The starting design is an 87-residue minibinder that rests its second and third helices against the citrate lyase acyl carrier protein of Desulfovibrio.

Target sequence: MSARISALAGTLESNDILITISSVDGGANSVSLSSIVINQFGPAIRAVIDQCLASSGLSGVEVTAQDKGALECTIKARMETAIARYKEKM

Starting design: SRRARVINIIVRELAKEFKKLVIDPRDQDQELQFIIQLKQKIDKVMKENGLSNSEKMKVVAKLDKKLNKKAKTPEDERKLIEEMAAQ

Predicted starting complex, target first:
Amino acid sequence: MSARISALAGTLESNDILITISSVDGGANSVSLSSIVINQFGPAIRAVIDQCLASSGLSGVEVTAQDKGALECTIKARMETAIARYKEKM
Amino acid sequence: SRRARVINIIVRELAKEFKKLVIDPRDQDQELQFIIQLKQKIDKVMKENGLSNSEKMKVVAKLDKKLNKKAKTPEDERKLIEEMAAQ
């Protein structure tokens, strides 16, 4: 039975995004996104998250993203940090 | 360096444009429109100048200082978490 792993990066403050990556049973990854600008930028935000996760090589994780209007570069940076912190715990 | 000068020029121009905006942060419609305009403008300018993500994060940090807002870099986030954990 594997240990549960979780890691986070970012904050819930204005212009930031909070990324949480948690281990789950099974091999499929999932992404859950909420955003104050979901109607305007939802697909673009999701695409950045999906690309970072795909590039990470991780499997069996749930990514939760709570966006408060982060710039694309901020989203990428928070994802990379959360991924790195997750991998350090593996 | 030449890249640092480009970054500083971009920051100066963006800060000047956004300081002219007067919004009531308790008015959620005005704050939302500000956020949308900020994302659109900054993302466009950064793409047009071919900035790396590291350079983009420098622009964000410098712009936040000029607008008296908290920086949103991974380093700033790490410091905040460390401060909270030290409680």

All structures and binding outcomes here are computed, and none has been measured.

From binder helix 2, Ile35, Ile36, Lys39 and Gln40 cover a target patch formed by Ile36, Val37, Gln40 and Phe41. Binder Ile42 meets the target's loop residue Leu71, and binder Asp43 lies near target Glu72. From binder helix 3, Asn53, Lys56 and Met57 gather around target Cys73. Each step mutates the best binder so far, called the template.

Step 1 is N53L, in helix 3, where the asparagine touches target Cys73. Predicted affinity increases relative to the start, and the variant becomes the template. Leu53 reaches target Lys76 as well as Cys73, while binder Asp43 and Met46 settle against target Glu72 and Cys73, respectively. Leucine probably suits the cysteine and the lysine's hydrocarbon stem better than an amide does.

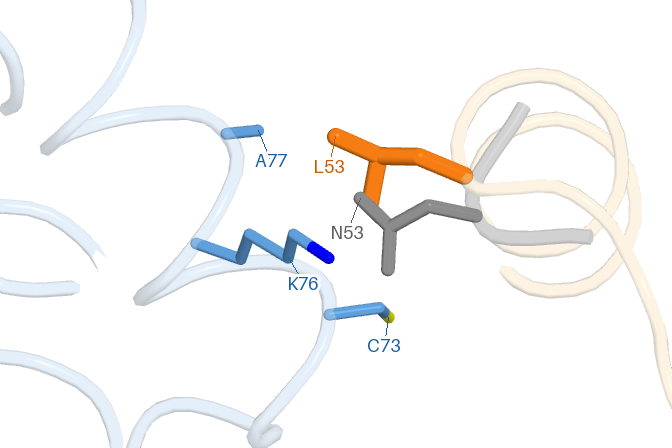
N53L beside target Cys73, Lys76 and Ala77, with the old side chain gray, the new one orange and target residues blue. In every panel, a dashed line is a polar contact in that particular model; the text follows the consensus of the predictions, so the two can differ.

Step 2, K39Y, replaces a lysine that lies against target Phe41 and hydrogen-bonds to the backbone of target Ala70. Carrying it, the binder is expected to attach far less firmly. No reliable bound arrangement emerges. A rigid ring presumably cannot reproduce lysine's reach to the backbone.

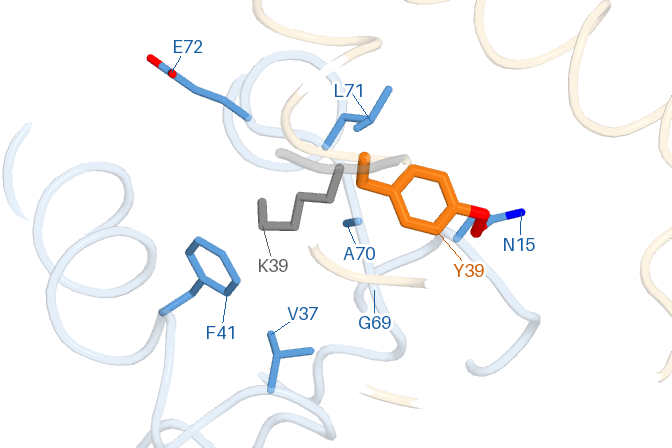
K39Y with target Phe41, Ala70 and Leu71.

Step 3, I36A, shortens a side chain touching target Val37, Gln40 and Phe41. The computed verdict on binding is much worse. Alanine retains only Phe41, and the packing gained by binder Asp43 and Met46 disappears, suggesting that the isoleucine helps seat all of helix 2.

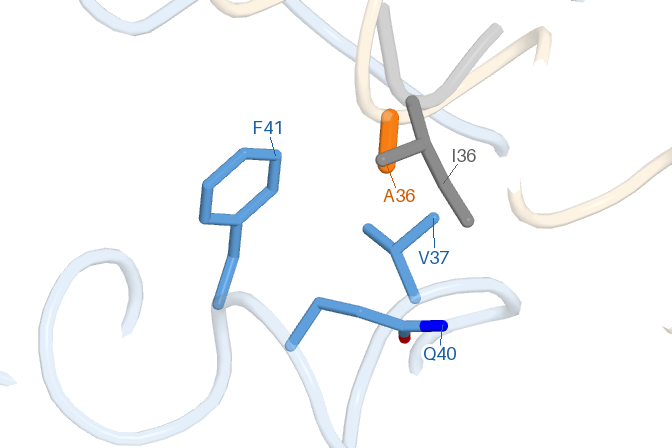
I36A with target Val37, Gln40 and Phe41.

Step 4 makes K56L in helix 3, where the lysine rests on target Cys73. The mutation severely compromises predicted affinity. Leucine only grazes target Leu71 and Cys73. Although binder Asp43 gains target Leu71, binder Leu53 loses target Lys76 and binder Met57 loses Cys73. Lysine's longer, unbranched chain may fit this spot better.

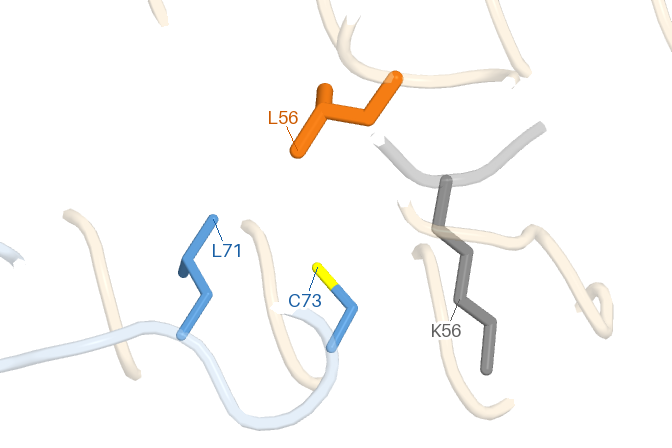
K56L with target Leu71 and Cys73.

Step 5, M57F, changes the adjacent methionine, which contacts target Cys73 and Thr74. For this variant, modelled binding deteriorates sharply. The binder has no dependable placement, perhaps because a ring cannot follow the target helix as flexible methionine does.

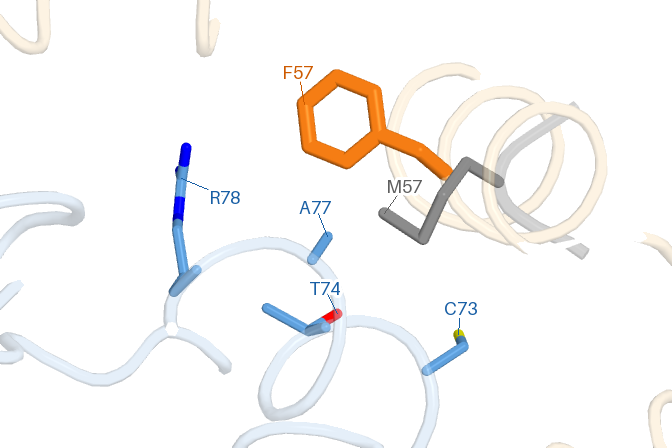
M57F with target Cys73, Thr74, Ala77 and Arg78.

Step 6, I36T, returns to the isoleucine covering target Val37, Gln40 and Phe41. Predicted affinity falls far below the template's, and the structure of the complex is uncertain. Threonine keeps the branching but is smaller and polar. Taken with alanine, it suggests a need for nonpolar bulk.

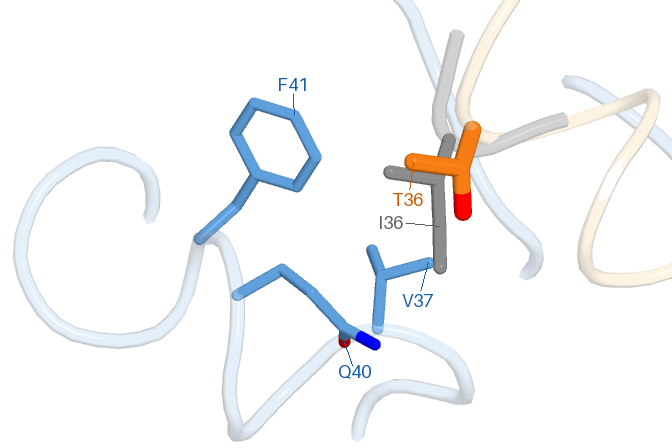
I36T with target Val37, Gln40 and Phe41.

Step 7 is D43M. The aspartate touches target Glu72 and hydrogen-bonds to its backbone, although both residues are negative. With methionine, the binder is predicted to hold much less firmly. Met43 contacts target Leu71 instead, and binder Met46 leaves target Cys73. The hydrogen bond seems to be worth more than relief from repulsion.

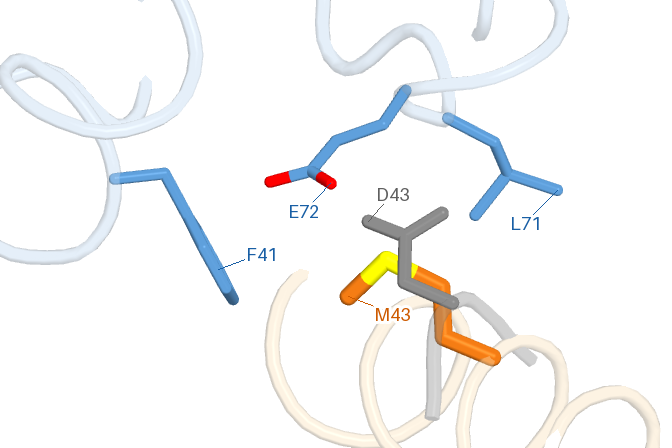
D43M with target Phe41, Leu71 and Glu72.

Step 8, L53W, enlarges the leucine lying against target Cys73 and Lys76. The verdict is greatly worsened binding in the prediction. No convincing complex forms, possibly because the indole is too large for a site that accommodates leucine.

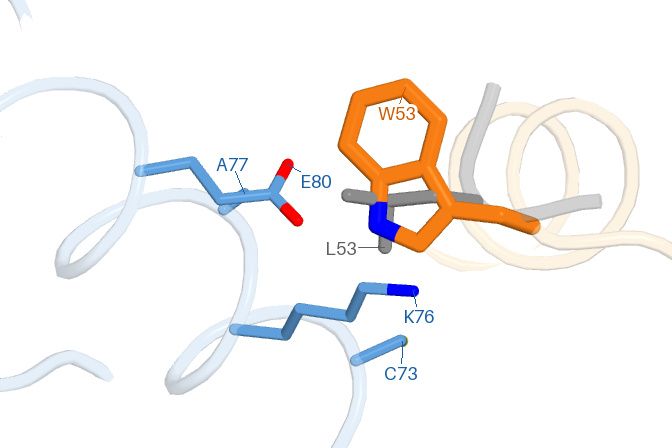
L53W with target Cys73, Lys76, Ala77 and Glu80.

Step 9 is R26K+M46L. In the binder, loop residue Arg26 has no lasting target contact, while Met46 in helix 2 touches target Cys73. The pair boosts predicted affinity, and both mutations enter the template. Lys26 likewise finds no steady partner, and Leu46 only brushes Cys73. Binder Asp43 gains target Leu71, but binder Leu32 loses target Ile36, and binder Ile36 loses target Val37. These contacts do not explain the gain, and neither mutation can be credited alone.

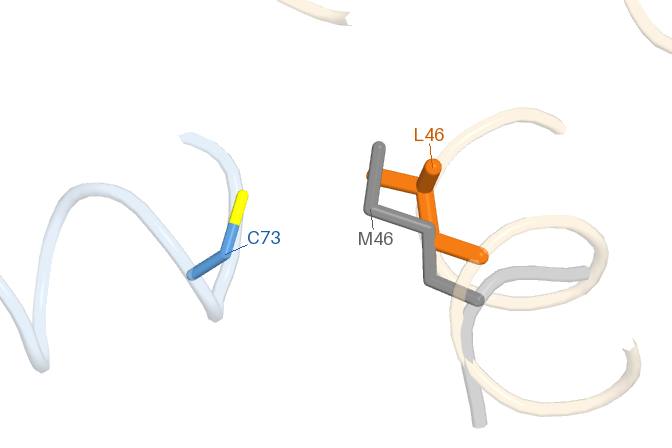
M46L with target Cys73.

Step 10, I42Y, replaces a helix 2 isoleucine that leans on target Leu71. Predicted binding persists about unchanged, so the template stays. Tyrosine keeps that contact, while binder Val60 loses it. Binder Lys72 now meets target Glu13 and Asp16, and binder Glu77 forms a salt bridge with target Arg85, without evident net benefit.

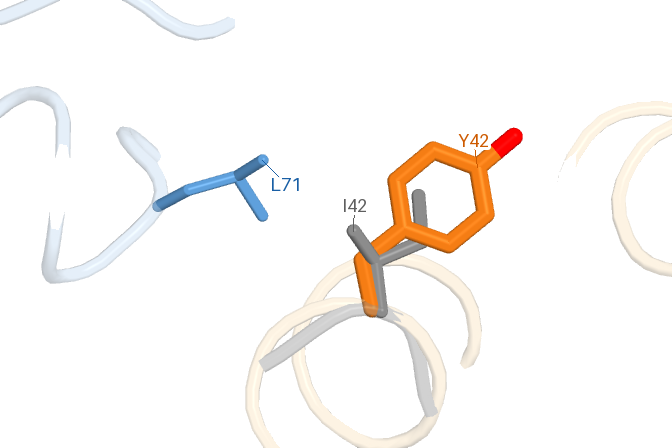
I42Y with target Leu71.

Step 11 is D43Y, at the aspartate that now touches target Leu71 and Glu72 and bonds to the latter's backbone. Against the template, computed affinity decreases steeply. The variant cannot be placed with confidence. The ring probably forfeits the hydrogen bond and may also crowd the target loop.

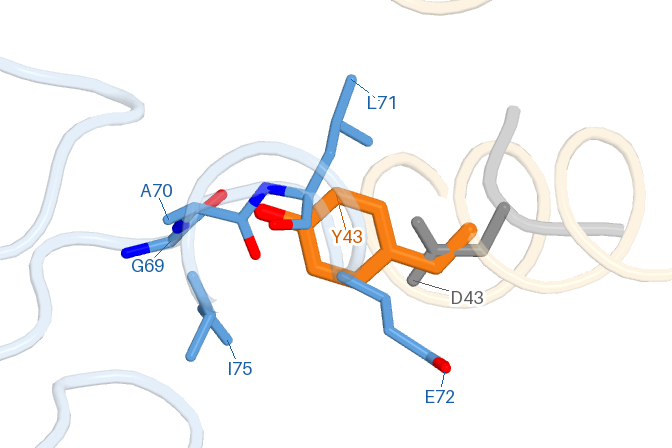
D43Y laid onto the template's pose, with target Ala70, Leu71, Glu72 and Ile75.

Step 12, D43N, gives the same aspartate, beside target Leu71 and Glu72, a neutral replacement of similar shape. The binder is expected to attach less firmly. Asparagine preserves the backbone bond but not the packing, and binder Ile35 loses target Ile36. Keeping the bond may be why it costs less than methionine or tyrosine.

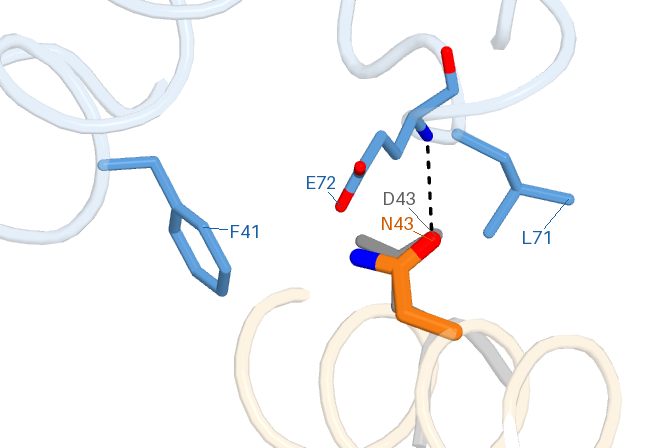
D43N with target Phe41, Leu71 and Glu72.

Step 13, I42L, swaps the isoleucine on target Leu71 for its isomer. The modelled binding verdict is steady, and the template is retained. Leucine holds the same contact, binder Leu32 takes over from Ile35 against target Ile36, and binder Leu53 adds target Ala77. Position 42 appears tolerant of shape.

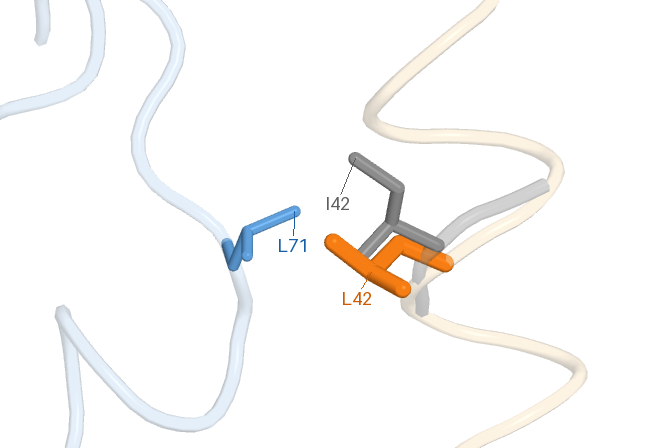
I42L with target Leu71.

Step 14 is K39M+V60N. The lysine contacts target Phe41 and the Ala70 backbone, and the valine, in helix 3, touches target Leu71. Together the mutations badly compromise predicted affinity, leaving no trustworthy complex. Methionine cannot donate lysine's hydrogen bond, and asparagine puts an amide beside a leucine, so either or both could be responsible.

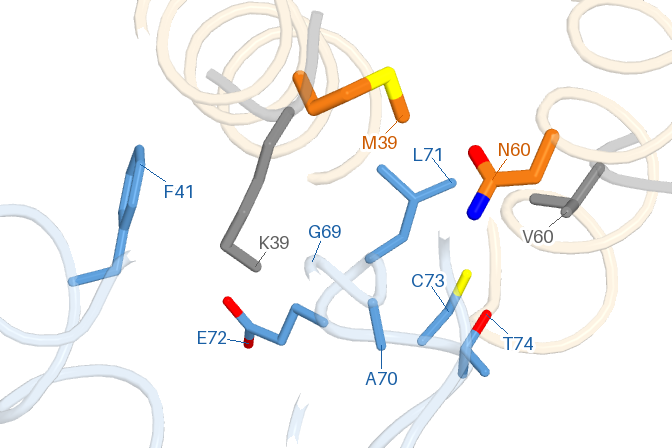
K39M+V60N laid onto the template's pose, with target Phe41, Ala70, Leu71 and Cys73.

Step 15, I42V, trims a carbon from the isoleucine against target Leu71. For this variant, predicted binding improves, and it becomes the template. Valine still touches Leu71, but the binder shifts on the target and its Ile35 parts from target Ile36. The smaller side chain may allow a better seating than isoleucine, leucine or tyrosine, though the contacts alone do not show why.

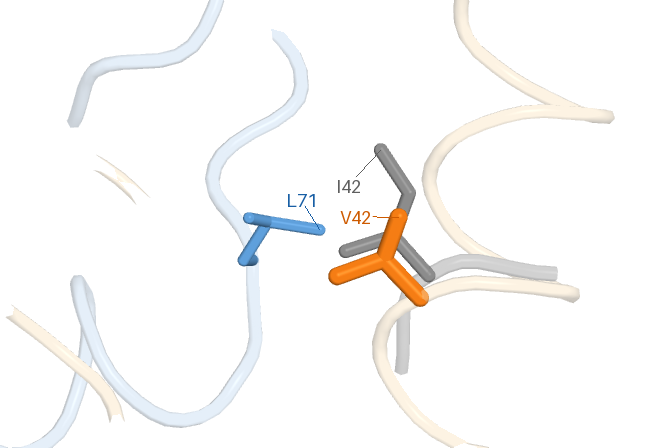
I42V with target Leu71.

Step 16, K39L, replaces the lysine that now lies along target Phe41 and Leu71 while bonding to the Ala70 backbone. Predicted affinity decreases greatly from the template's, with no well-defined complex. As with the other replacements here, loss of the long chain and its amino tip is a likely cause.

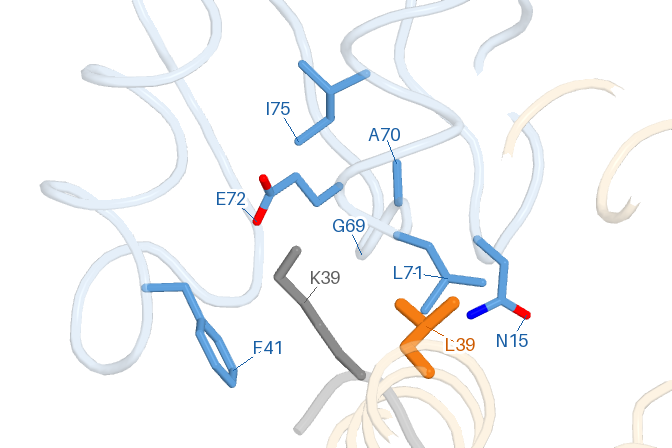
K39L with target Phe41, Ala70 and Leu71.

The best design overall is the step 15 template, R26K+I42V+M46L+N53L, which is predicted to bind far better than the start.

Final design: SRRARVINIIVRELAKEFKKLVIDPKDQDQELQFIIQLKQKVDKVLKENGLSLSEKMKVVAKLDKKLNKKAKTPEDERKLIEEMAAQ

Its confidently modelled interface extends beyond helices 2 and 3. Binder Lys69 hydrogen-bonds to target Asn15, binder Leu80 rests on target Thr11, and binder Gln87 touches target Leu8 and bonds to target Arg85. No step tests these three positions.

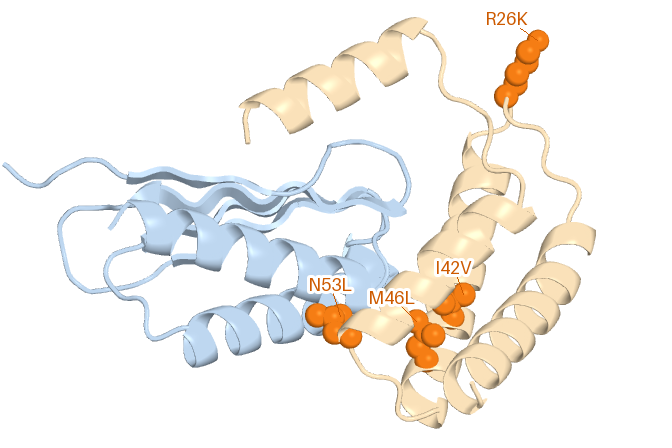
The final complex, with the target pale blue, the binder pale orange and side chains that differ from the start as orange spheres.

Against this target, the predictions favor a binder that covers target Phe41, Leu71 and Cys73 while hydrogen-bonding to the backbone of target Ala70 and Glu72. Binder Lys39 and Asp43 supply those bonds, and aspartate is preferred despite the nearby negative charge. Around them, the favored binder has isoleucine's nonpolar bulk at 36, leucine at 53, and long, flexible lysine and methionine at 56 and 57. Position 42 accepts several shapes but does best with small valine, while Lys26 and Leu46 are supported only as a pair. The predictions argue against aromatic rings at binder positions 39, 43, 53 and 57, shorter side chains at 36 and 56, and giving up either backbone hydrogen bond for a hydrophobic side chain.